Scientist: The target is a DUF3764 domain-containing protein from Pseudomonadota.

Target sequence: MKLIMNFEVSKGYETWKKAFLANEPMRQRHNINLLAYGHADDNENNVYSVIEIPAMEVMQDMLKDPDMVTLRENAGVILETQSMIKLVE

Starting nanobody, numbered sequentially: QVQLVETGGGLVQAGGSLRLSCAASGNIYSIRRSGWYRQAPGKQRELVAAIFDDFFELYADSVQGRFTISRDNAKNAVYLQMNSLTPEDTAVYFCNAVVLLRPGAGRKESYWGQGTQVTVSS

The two are predicted to dock like this:
């Protein structure tokens, strides 16, 4: 299934992007495919990514994984701004 | 503008239950995410539970199986049912929501309530 993730970042887009792209091993551990990413044209701190996952249980595991929690904190993800859209093809 | 108001906090004995309510008012098209956070004295605010639209719920490990988040779209309300409470659950509980003010890909905004005290006595 495919999800659109959206959140704001507090440490700048480039800080998020560097941490996020380096995180491929953790994405592979959770069977997450990164399909697209970027920021809104009018707001560099408004970040989107498109991911593919096998089931919603992956989101539970990923959001609770201590390594992923640390990664999001270091990348500056403001968790309370996070939203998701489930795509239907 | 949007306002979130929490109700349902109070004093309860260990093992007891409370149900928190958060009502959103204002010109809201839809609520994309609702959540409950808590902050105990001398600690950082932490996520307790979140509900993303109608399809995904997330809980902190410390409350998994004891707390249930739910929503009522018609009332723009979110609820937290808290069972089997322990003194470690004592905190101010804050409601948070990510909302759309207009249809489509309009601007999303994040809002916080003022908080409601939950105190669990041993």

Colleague: All structures and outcomes here come from computational prediction, with nothing measured in an assay.

Scientist: What does R33N/F52I/V98L do? In the binder, Arg33 of CDR1 hydrogen-bonds to the backbone of target Glu80, Phe52 of CDR2 lies against target Gln82, Ser83 and Met84, and Val98 of CDR3 meets target Thr81.

Colleague: Predicted affinity falls relative to the starting design, which remains the incumbent. The mutant cannot be placed reliably on the target. Losing the broad ring at 52 may matter, but any of the three mutations could be responsible.

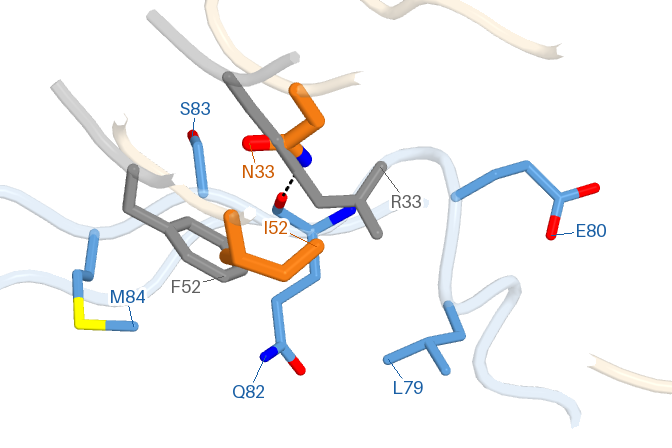
R33N and F52I near target Glu80 and Gln82 to Met84, with old side chains gray, new ones orange and target residues blue. These views use one predicted model apiece and draw its polar contacts as dashes; the text goes by what most predictions agree on, which may be fewer bonds.

Scientist: And R33S/F56M? Besides Arg33, this replaces CDR2's Phe56, which touches target Met56, Met59, Gln60, Leu63 and Met84.

Colleague: Predicted affinity is essentially unchanged, so the incumbent stays. Ser33 hydrogen-bonds to the backbone of target Gln82. The new methionine keeps the ring's partners except target Met56, while binder Phe52 loses target Ser83. A flexible, nonpolar chain seems an adequate substitute on this greasy patch.

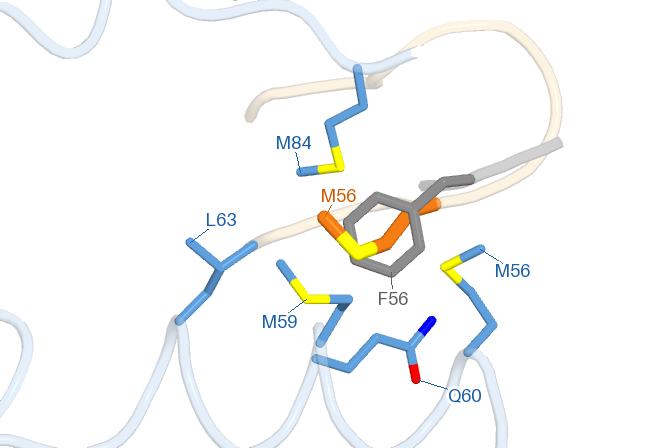
F56M with target Met56, Met59, Gln60, Leu63 and Met84.

Scientist: F55K/L58M is also in CDR2. Phe55 rests on target Met56, Met84 and Lys86, and Leu58 on target Leu63 and Lys64.

Colleague: That pair is computed to be strongly unfavorable, and its binding position is uncertain. Lysine at 55 would bring a positive charge beside two methionines and another lysine, a plausible cause, though L58M may contribute.

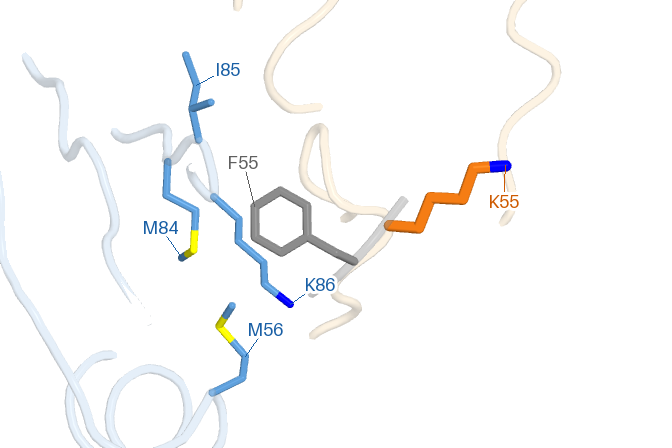
F55K with target Met56, Met84, Ile85 and Lys86.

Scientist: What about R33P/N96G? Arg33 has its bond to target Glu80, a residue that CDR3's Asn96 only grazes.

Colleague: It scores below the incumbent, with no dependable placement. Proline restricts the backbone and glycine loosens it, so either might disturb the loops facing the target.

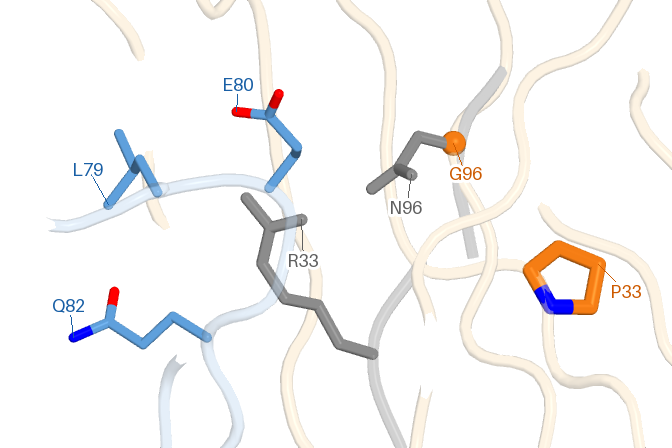
R33P and N96G laid onto the incumbent's pose, near target Leu79, Glu80 and Gln82.

Scientist: F52Y/F56L changes the ring on target Gln82 to Met84 and the ring among the target's methionines.

Colleague: It is expected to bind about as well as the incumbent, and is not adopted. Tyr52 keeps the old contacts and adds target Leu63. Leu56 retains target Met56, Met59 and Gln60 but loses Leu63 and Met84. The tyrosine may cover some of what the smaller leucine leaves open.

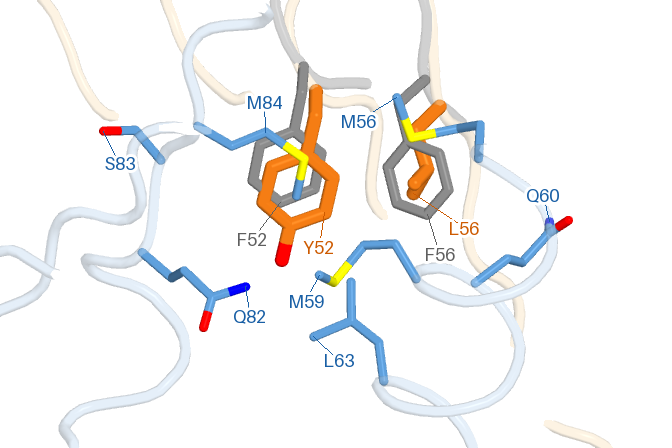
F56L and F52Y with target Met56, Met59, Gln60, Leu63 and Gln82 to Met84.

Scientist: How does F55I/F56V fare? Both of these binder phenylalanines touch target Met56 and Met84.

Colleague: The mutant is expected to be a weaker binder, and the prediction gives no trustworthy arrangement. Both replacements are hydrophobic, but they are smaller and branch close to the backbone, so they may not reach across the methionines.

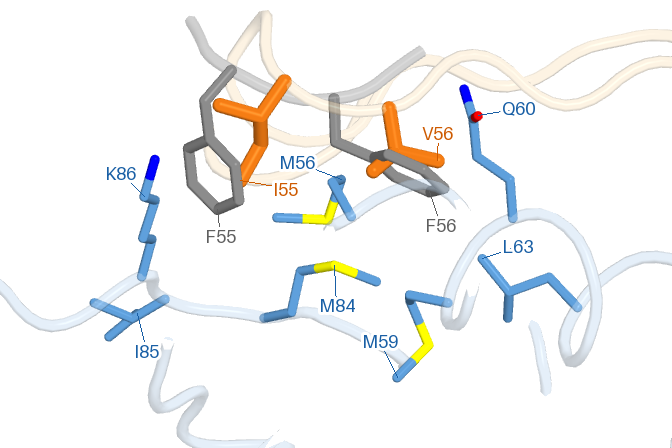
F56V and F55I near target Met56, Met59, Leu63, Met84 and Lys86.

Scientist: Then F52Y/N96R, altering the ring along target Gln82 to Met84 and the asparagine at the edge of target Glu80?

Colleague: Predicted affinity drops, and the complex is poorly defined. Tyr52 is tolerated alongside Leu56, so suspicion falls on Arg96. Its charge could suit a glutamate, but its bulk may not fit here.

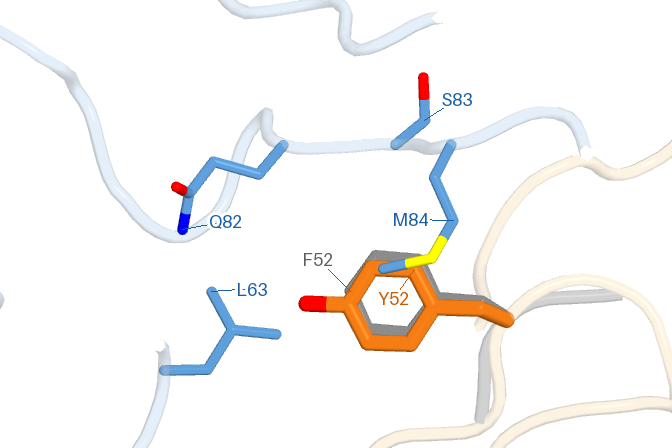
F52Y with target Leu63, Gln82, Ser83 and Met84.

Scientist: F52V/E57T/N96Y changes those two positions plus CDR2's Glu57, whose backbone hydrogen-bonds to target Gln60.

Colleague: This one scores far below the incumbent and has no convincing docked position. Threonine could in principle keep a backbone bond, so I would sooner suspect the shrunken side chain at 52 or the enlarged one at 96.

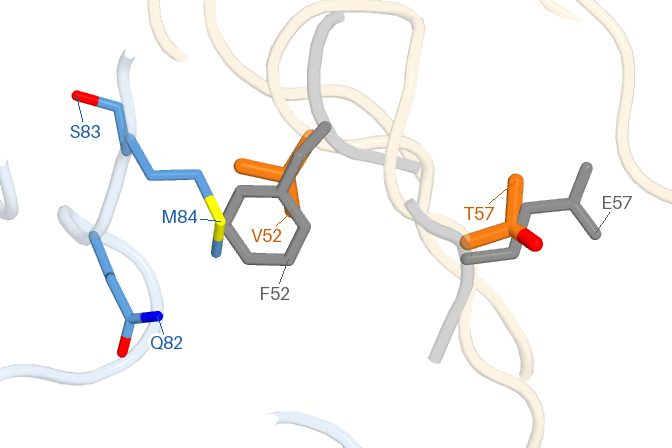
F52V and E57T near target Gln82, Ser83 and Met84.

Scientist: What happens with F56V/L58F? Binder Phe56 and Leu58 share target Leu63, and Leu58 also meets target Lys64.

Colleague: Predicted affinity falls sharply, leaving the contacts uncertain. Both mutants with Val56 fare poorly, which suggests valine is too short for that patch, though neither isolates it. A rigid ring at 58 could also crowd the target helix.

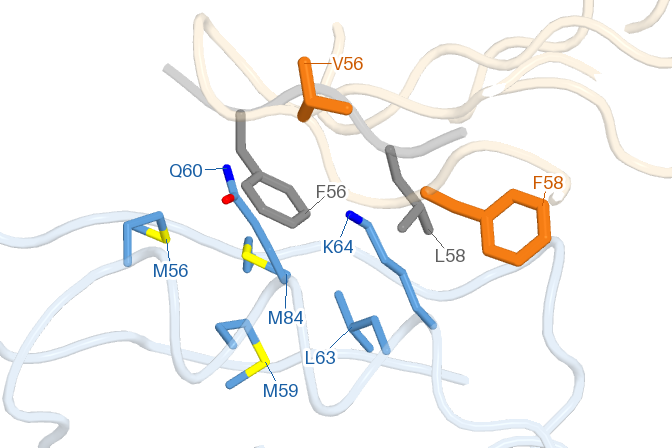
F56V and L58F near target Met56, Met59, Gln60, Leu63, Lys64 and Met84.

Scientist: Take F52I/F56L/V98L. The old residues touch target Gln82 to Met84, the methionine patch and Thr81, respectively.

Colleague: The combination is computed to be unfavorable, again without a reliable placement. Leu56 is acceptable when position 52 is aromatic, whereas every mutant with isoleucine or valine at 52 scores lower. That hints at a need for the ring, although both Ile52 mutants also carry V98L.

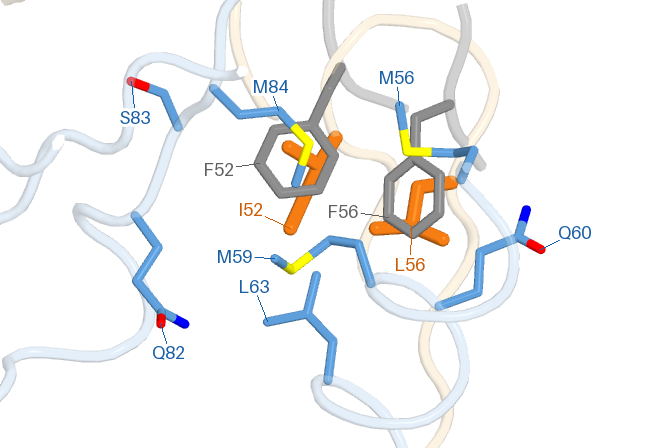
F56L and F52I near target Met56, Met59, Leu63 and Gln82 to Met84.

Scientist: And L58E/S110V? Binder Leu58 lies on target Leu63 and Lys64, while CDR3's Ser110 hardly reaches target Glu80.

Colleague: Predicted affinity rises, making this the new incumbent. Glu58 still touches target Leu63 and forms a salt bridge with Arg72, while Val110 settles against target Thr81. Binder Asn96 and Lys108 gain hydrogen bonds to the backbones of target Glu80 and Thr81, respectively, and binder Arg33 gives up its Glu80 bond and touches Gln82. Either the charge pair or a snugger CDR3 could explain the gain.

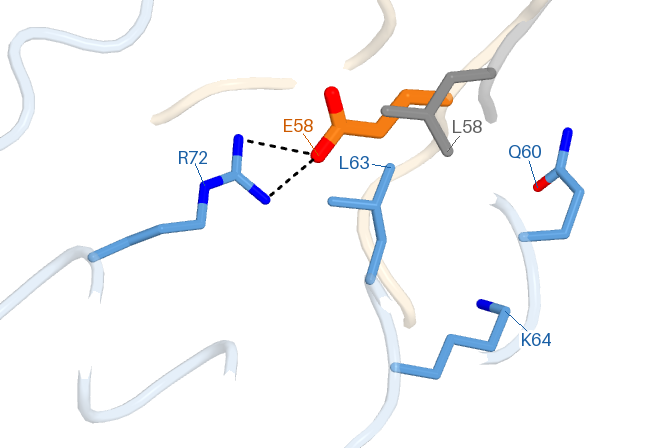
L58E with target Gln60, Leu63, Lys64 and Arg72.

Scientist: On that background, what does R32I/F55D do? CDR1's Arg32 just brushes target Ser83 and Ile85, and Phe55 contacts target Met56, Met84 and Lys86.

Colleague: It is expected to be a weaker binder. Ile32 rests on target Ser83 and binder Arg33 bonds to the backbone of target Gln82, but Asp55 makes no lasting contact, even with target Lys86 nearby. Since lysine at 55 also appears in a poor mutant, this site probably wants nonpolar surface more than either charge.

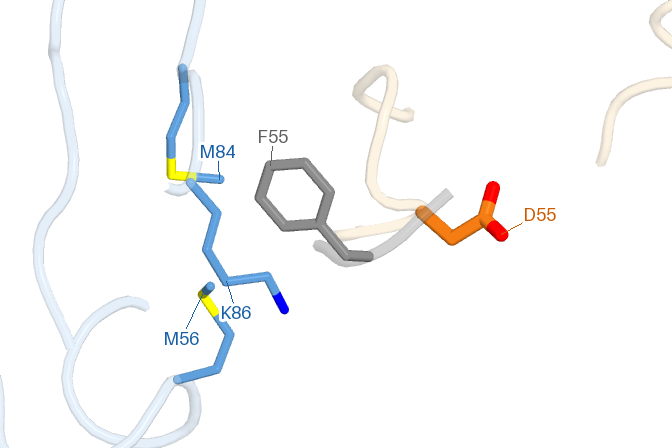
F55D with target Met56, Met84 and Lys86.

Scientist: D54N/E58L changes CDR2's Asp54, which has no persistent partner, and Glu58, which touches target Leu63 and pairs with Arg72.

Colleague: It scores level with the incumbent, which stays. Asn54 is equally unengaged, and Leu58 returns to target Leu63 and Lys64. Binder Arg33 regains its bond to target Glu80, binder Phe52 picks up target Leu63, and framework Tyr37 loses target Glu80. The salt bridge looks dispensable, which points toward S110V for the earlier gain, unless D54N masks a loss.

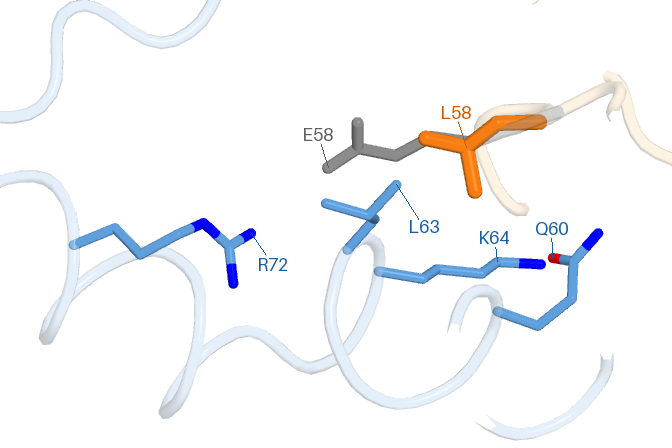
E58L with target Gln60, Leu63, Lys64 and Arg72.

Scientist: What about R33N/K108N? Arg33 now bonds to the backbone of target Leu79 and touches Gln82. CDR3's Lys108 hydrogen-bonds to target Asn6, Ser83 and the Thr81 backbone.

Colleague: The pair is computed to be favorable and becomes the incumbent. Asn33 bonds to the backbone of target Gln82, and Asn108 keeps only the bond to target Ser83. The contacts don't readily explain the gain, though shorter side chains may lose less freedom on binding.

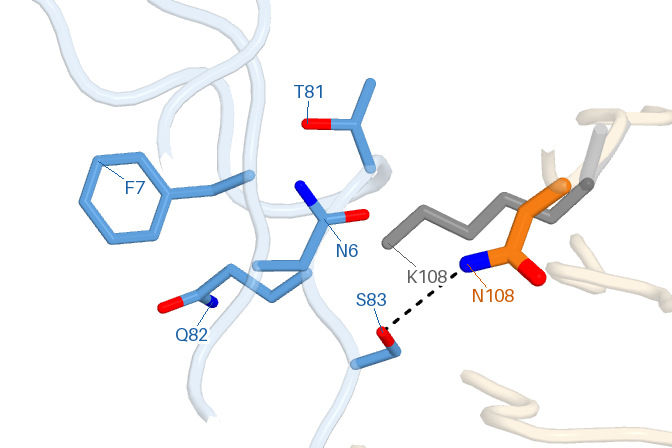
K108N with target Asn6, Phe7, Thr81, Gln82 and Ser83.

Scientist: And N33H/N96D? These binder asparagines hydrogen-bond to the backbones of target Gln82 and Glu80, respectively.

Colleague: Predicted affinity falls steeply, and no clear binding geometry emerges. Aspartate cannot donate a hydrogen bond as the amide can, and it would put a negative charge near target Glu80. The bulkier histidine may fit poorly too.

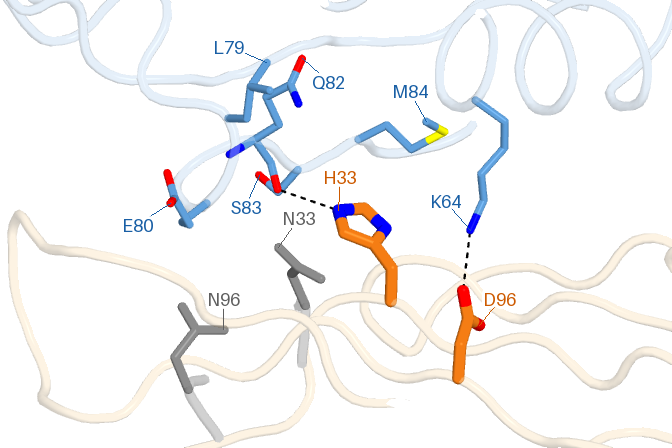
N33H and N96D near target Leu79, Glu80 and Gln82 to Met84.

Scientist: V98L/G106D/N108K lies wholly in CDR3. Val98 touches target Thr81, Gly106 skims target Tyr48, and Asn108 bonds to target Ser83.

Colleague: It scores above the incumbent and replaces it. Leu98 stays on target Thr81, Asp106 remains marginal at Tyr48, and Lys108 bonds to both target Asn6 and Ser83. Binder Val110 adds contact with target Glu80, while Tyr37 stops resting against that residue and Asn96 loses its bond there. A fuller fit around Thr81 or the restored lysine may help, but neither is isolated. Leu98 and Asn33 both being acceptable makes F52I the likelier problem in the earlier triple mutants.

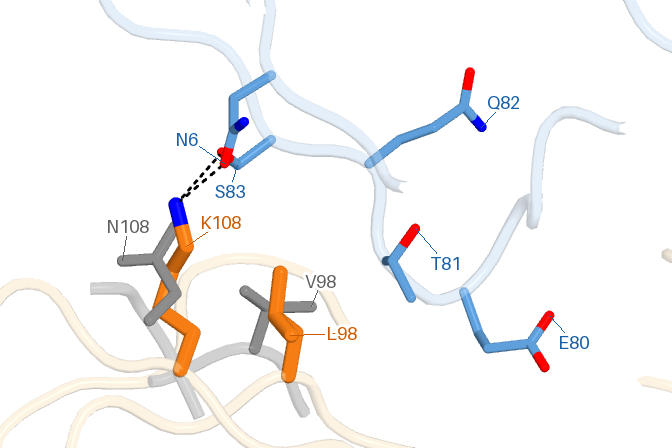
V98L and N108K with target Asn6 and Glu80 to Ser83.

Scientist: Which design is best overall?

Colleague: That last mutant, which differs from the start by R33N/L58E/V98L/G106D/S110V. Its predicted affinity is much higher, though confidence in its interface is only moderate.

Final sequence: QVQLVETGGGLVQAGGSLRLSCAASGNIYSIRNSGWYRQAPGKQRELVAAIFDDFFEEYADSVQGRFTISRDNAKNAVYLQMNSLTPEDTAVYFCNALVLLRPGADRKEVYWGQGTQVTVSS

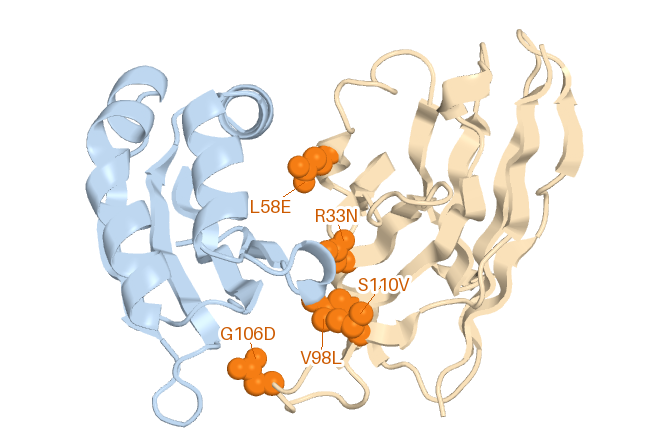
The final complex, with the target pale blue, the binder pale orange and side chains that differ from the start as orange spheres.

Scientist: So what does this target want from a binder?

Colleague: The predictions favor a large hydrophobic CDR2 face over target Met56, Met59, Leu63 and Met84. That means an aromatic ring at binder position 52, phenylalanine at 55, and phenylalanine, methionine or leucine at 56. Position 58 accepts leucine or glutamate.

Along target Glu80 to Ser83, they favor a compact hydrogen-bonding side chain such as Asn33, nonpolar Leu98 and Val110 against Thr81, and Lys108 reaching Asn6 and Ser83, though asparagine also serves there. The binder's framework completes the modelled interface, with Tyr37 and Trp112 at target Glu80, Leu47 at target Leu79, and Asp61 and Gln64 at target Lys64.

The predictions argue against charge at 55, valine or isoleucine in place of the CDR2 rings, and replacing Asn96. Each of those warnings is an inference from mutants carrying more than one mutation.